# Changing a minibinder against a Geomicrobium EpsF homolog

The target is a probable glucosyltransferase, an EpsF homolog from Geomicrobium.

Target sequence, possibly one domain of the protein: MILVVLGTQELPFTRLLEQVNNLKEKGVIEEEIIVQNGHTPADQFAHLNATPFFSYDEMSELYDQASVIISHGGTGSLITGIKKNKPVIAVARLSQHGEHNDDHQTEIVAQFKETEHIIASDSLEEDIKRAFAGFKPAPYESGQTQIITMIRNYINNI

Starting binder: MTLEEIKKEMREIAEAIKVLLKQMEAIHALRPEDIASKKERAKAQLAKYTAFHNRYVAVLRLIRRYEELRRML

All structures and binding effects here are predicted by computation, and none has been measured.

1. What does I35V do in the binder's loop? It is expected to make no real difference. Neither isoleucine nor the smaller valine keeps a contact with the target. The starting design remains the baseline, which is replaced only when a round improves on it.

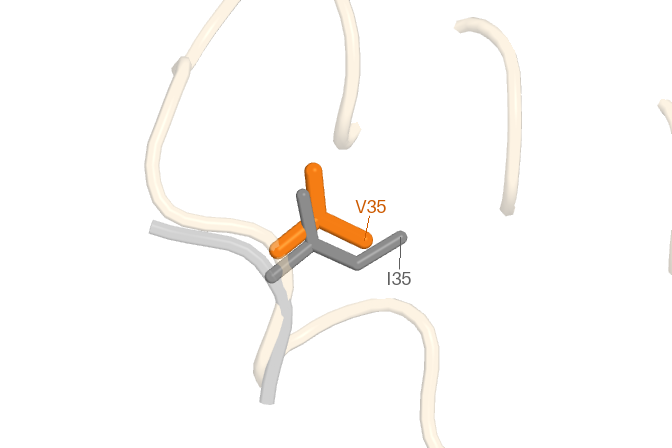
I35V, with no target residue near enough to draw; close-ups show the old side chain in gray, the new in orange and target residues in blue. Throughout, dashed lines are the polar contacts of just the one model drawn; a bond that most other predictions lack is treated as absent in the text.

2. How does K18E/L21I fare in the first helix? Predicted binding stays about level, so neither change is kept. Glu18 trades the lysine's packing against target Ile155 for a salt bridge to target Arg152, while Ile21 meets target Ile148, Ile151 and Arg152 as leucine does. Elsewhere, binder Arg61 gains a hydrogen bond to target His104 and stops packing against target Glu107. These exchanges may cancel out.

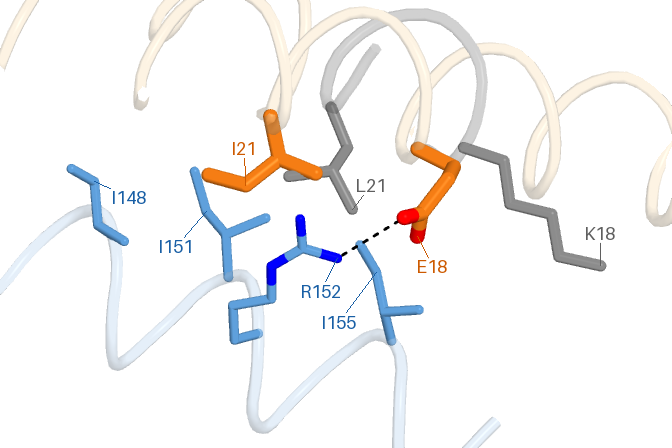
K18E/L21I beside target Ile148, Ile151, Arg152 and Ile155.

3. What follows from K18V/F52H, one change in each helix? The pair is expected to hurt severely and is discarded. In the baseline, binder Lys18 rests on target Ile155, and binder Phe52 lies against target Gln144, Ile147 and Ile148. The variant cannot be placed reliably, so its contacts are unknown. A polar histidine may suit those isoleucines poorly, but either change could be responsible.

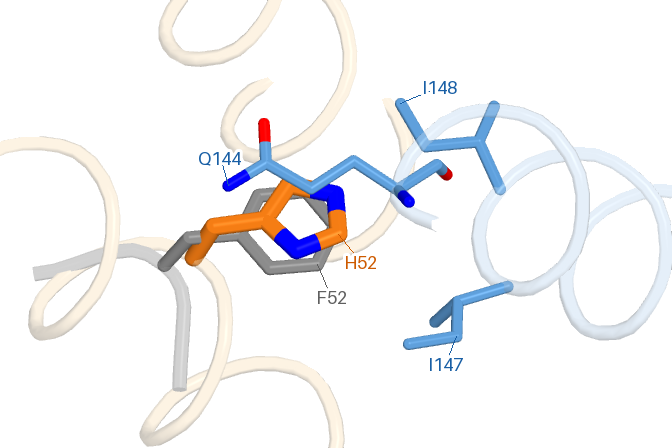
F52H, overlaid on the baseline's pose, with target Gln144, Ile147 and Ile148.

4. How does the second helix take K43R/E67P? This is also expected to hurt badly, and the baseline stands. Binder Lys43 only grazes target Tyr56, whereas binder Glu67 packs against target Tyr154 and hydrogen-bonds to it. No trustworthy arrangement emerges for the variant. Proline lacks a backbone amide hydrogen and may disrupt the helix, though its effect is not isolated here.

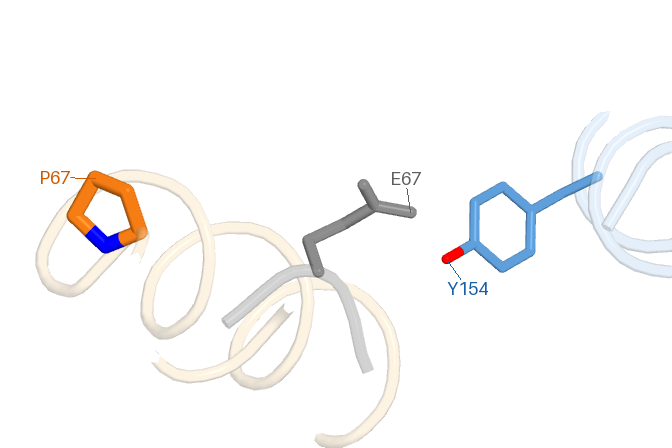
E67P, overlaid on the baseline's pose, with target Tyr154.

5. Does A16K in the first helix matter? No appreciable effect is predicted, and alanine stays. Neither residue engages the target consistently, so the added charge appears to have no partner there.

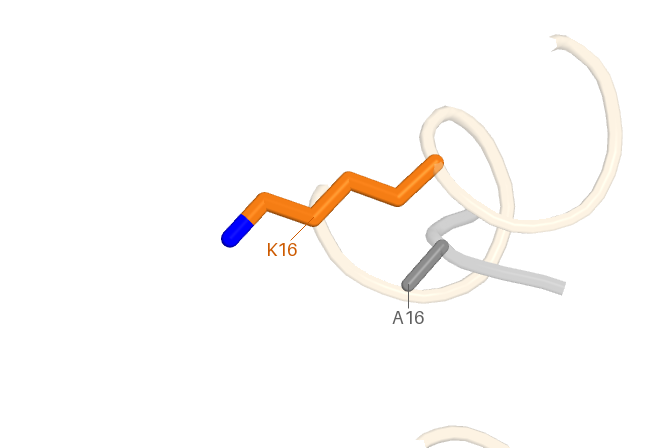
A16K, with no target residue within drawing range.

6. What comes of H28N, farther along that helix? It is expected neither to help nor to hurt, and His28 is retained. The histidine hydrogen-bonds to target Gln144 and Thr145 and lies against Gln144 and Ile148; asparagine keeps only the Ile148 contact. Those hydrogen bonds may be worth little, as is common when water can replace them.

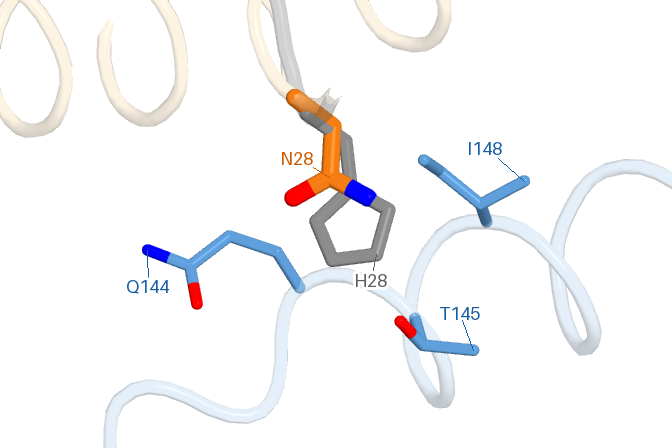
H28N with target Gln144, Thr145 and Ile148.

7. What if E25D shortens an acidic side chain in the first helix? The prediction hardly moves, so Glu25 remains. Aspartate loses the packing against target Ile148 but preserves the salt bridge to target Arg152, which suggests that this bit of packing is dispensable.

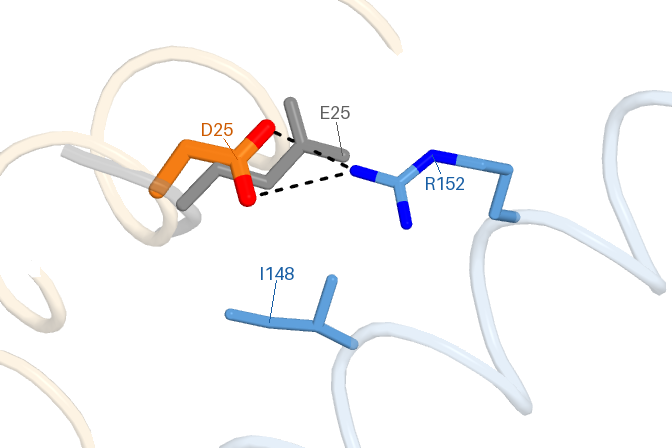
E25D next to target Ile148 and Arg152.

8. What is the effect of H53M, in the middle of the second helix? It is expected to help greatly and enters the baseline. Histidine packs only against target Phe112, while methionine also reaches target Thr75 and Gln111. Nearby, binder Val57 gains contact with target Ile108. A flexible, nonpolar chain probably fills this space better than a rigid, polar ring.

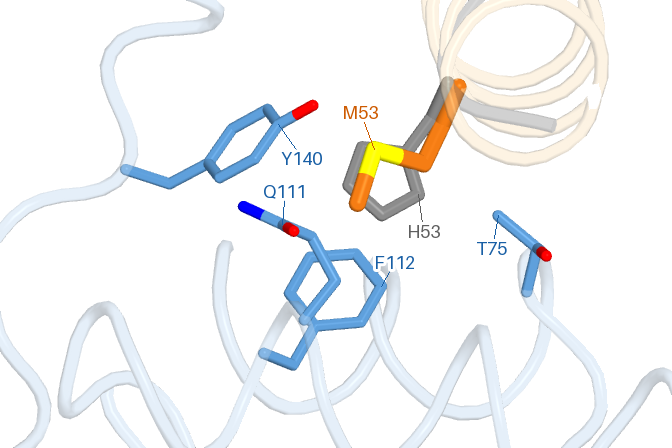
H53M among target Thr75, Gln111, Phe112 and Tyr140.

9. With Met53 in place, how does R70I fare near the binder's C-terminus? The change is expected to hurt a great deal and is dropped. Arg70 just brushes target Ile158, and isoleucine makes no lasting contact. So small a difference in contacts does not explain the size of the loss.

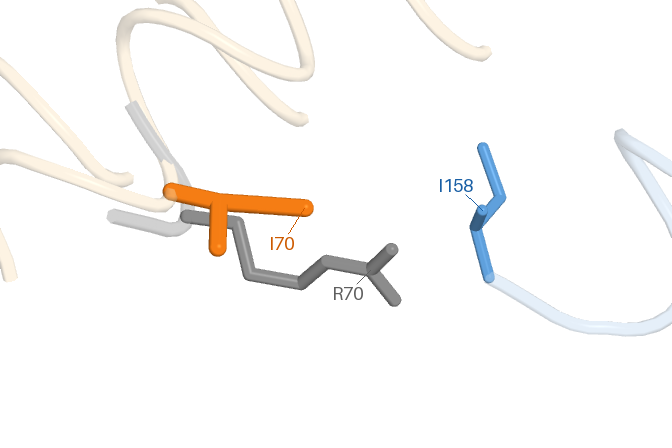
R70I with target Ile158.

10. Does K18R, exchanging one positive residue for another in the first helix, alter anything? Expected binding is much the same, and lysine stays. Both side chains rest on target Ile155, presumably through their hydrocarbon stems.

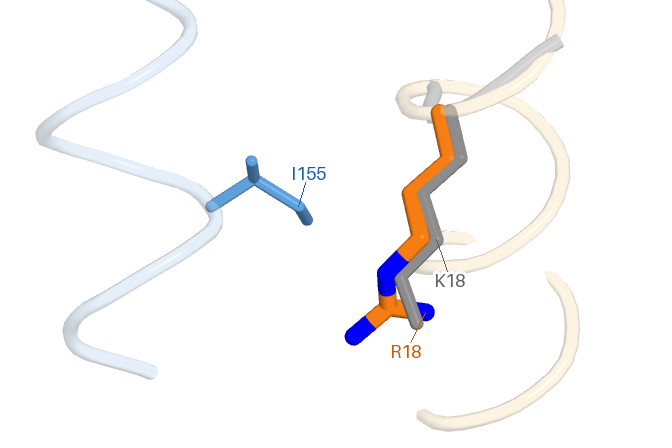
K18R alongside target Ile155.

11. What happens when R61F puts a ring on the second helix? It is expected to hurt sharply, so Arg61 is kept. In the current baseline, the arginine forms a salt bridge with target Glu107 and a hydrogen bond with target His104. Phenylalanine can only lie against Glu107, probably leaving that charge poorly compensated. Binder Met53 also exchanges target Gln111 for Ile79, and binder Val57 loses touch with target Glu107.

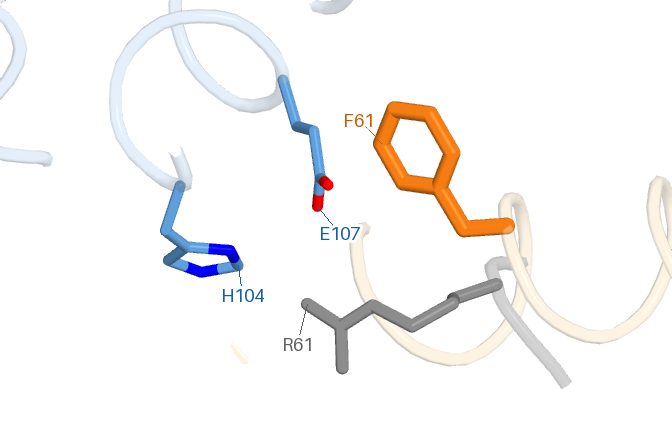
R61F with target His104 and Glu107.

12. How does L46F/F52H play out in the second helix? Together the changes are expected to hurt heavily, and both are rejected. Phe46 meets target Gly76 in place of Ile79, while His52 keeps target Gln144 but loses Ile147 and Ile148. Binder Tyr49 gains packing against target Gln144 as binder His28 loses it, and binder Lys39 gives up target Tyr56 and a salt bridge to target Asp57. F52H is shared with round 3, which points toward a need for hydrophobic bulk at 52, although neither round tests it alone.

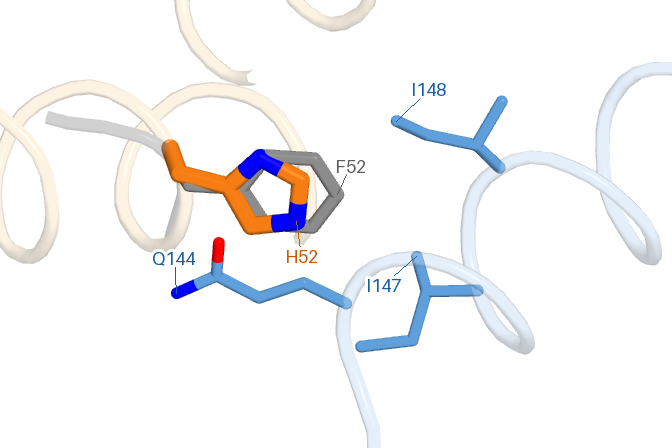
F52H beside target Gln144, Ile147 and Ile148.

13. What about A14I/A42D, in the first and second helices respectively? The combination is expected to hurt, so both alanines stay. Binder Ala14 skims target Ile155 and Ile158, and isoleucine there packs against Ile158. Binder position 42 is only marginally in touch with target Tyr56 either way. The contacts show neither why the pair does worse nor which change is responsible.

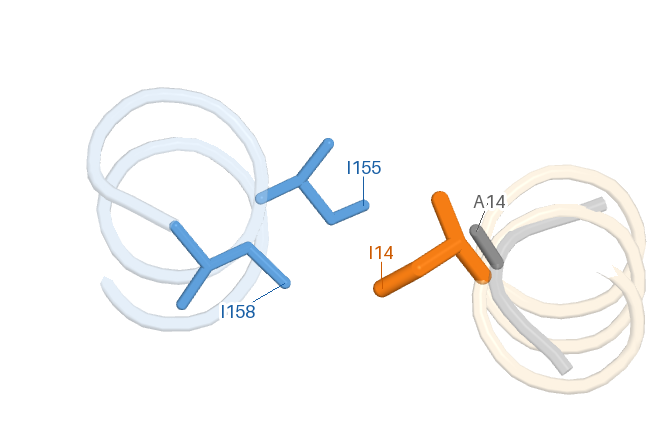
A14I with target Ile155 and Ile158.

14. What does I13V/A47R do, again with a change in each helix? This pair is expected to help, and both changes join Met53 in the baseline. Neither position holds a contact with the target before or after. The gain therefore has no evident explanation at the interface and cannot be credited to one change.

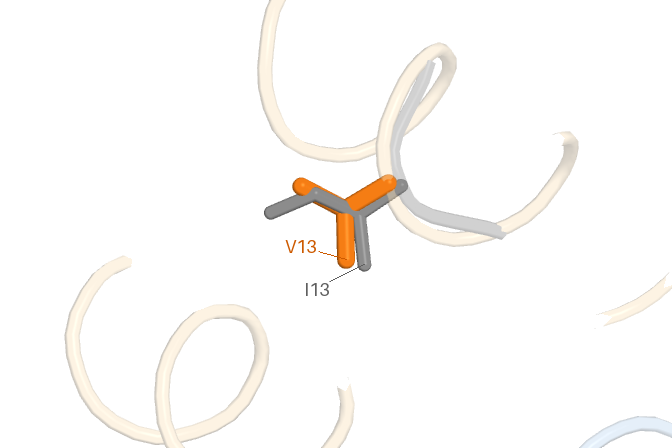
I13V, with no target residue close enough to show.

15. How does Y49D, replacing a ring with a short acid in the second helix, turn out? It is expected to help and is carried forward. Tyrosine lies across target Ile79, Lys83, Tyr140 and Ser142. Aspartate instead makes a salt bridge to target Lys83 and a hydrogen bond to target Gln144, while binder Met53 loses its contact with target Gln111. Pairing with these polar groups seems to outweigh the lost packing.

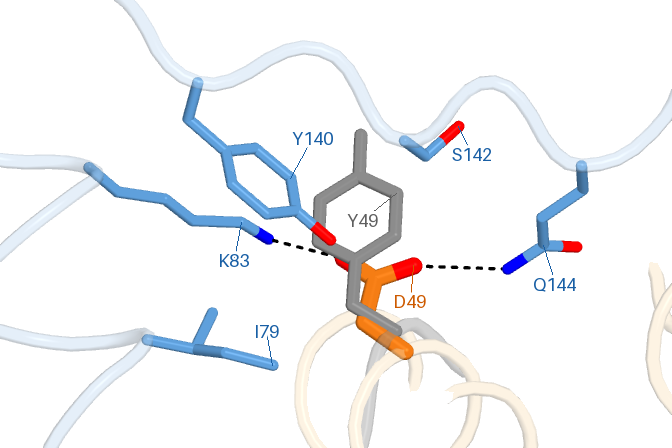
Y49D among target Ile79, Lys83, Tyr140, Ser142 and Gln144.

16. What results from A42E, early in the second helix? The expected effect is neutral, and the change is not adopted. Glutamate, like alanine, scarcely reaches target Tyr56. A salt bridge appears between binder Arg64 and target Glu107 but brings no clear predicted benefit.

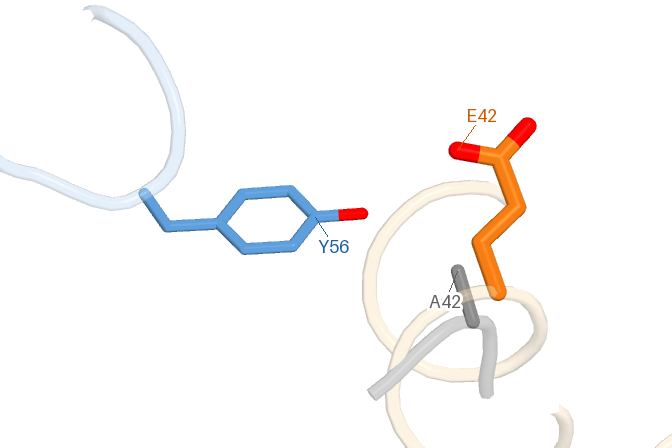
A42E near target Tyr56.

17. How does E67T fare, late in the same helix? Modelled binding is essentially unchanged, so Glu67 stays. Threonine gives up the hydrogen bond and most of the packing with target Tyr154. Those contacts thus appear optional, and their loss alone is unlikely to explain round 4.

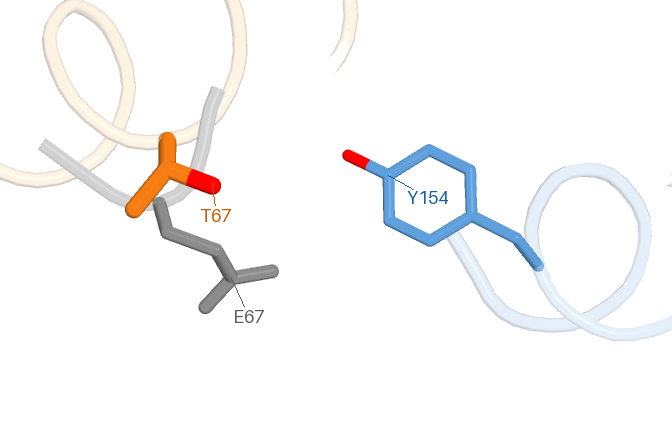
E67T beside target Tyr154.

The best design overall carries I13V/A47R/Y49D/H53M and is predicted to bind far better than the start, with a confidently modelled interface.

Its sequence: MTLEEIKKEMREVAEAIKVLLKQMEAIHALRPEDIASKKERAKAQLRKDTAFMNRYVAVLRLIRRYEELRRML

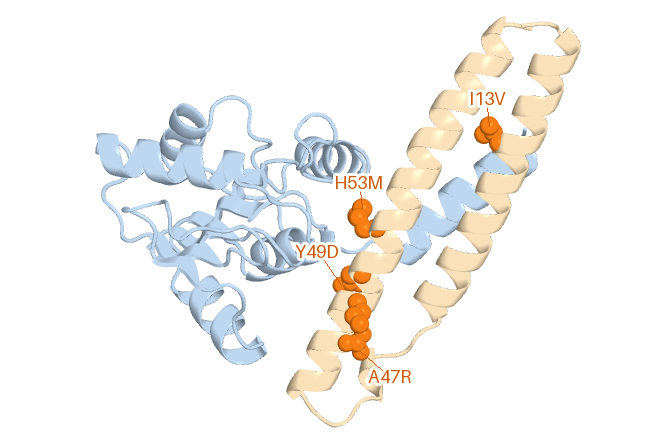
The final complex, with the target in pale blue, the binder in pale orange and the side chains that differ from the start as orange spheres.

The predictions favor a binder that covers the target's hydrophobic stretch from Ile147 to Ile158 with nonpolar and aromatic side chains. Binder Ile17, Leu21 and Met24 do this from the first helix, and Phe52, Tyr56, Val59, Ile63 and Tyr66 from the second, although most of these are never varied. The clearest single gain comes from a flexible, nonpolar methionine at binder position 53, against target Thr75 and Phe112.

Around that packing, the predictions favor complementary charges: an acid at binder position 49 for target Lys83, and arginine at 61 for target Glu107. Either acid at 25 pairs with target Arg152. Binder positions 16, 28 and 35 tolerate the changes tried, as 18 does arginine and 67 threonine.

They disfavor phenylalanine at 61 and, for unclear reasons, isoleucine at 70. Histidine at 52, proline at 67 and A14I/A42D also look best avoided, though that evidence comes only from paired changes.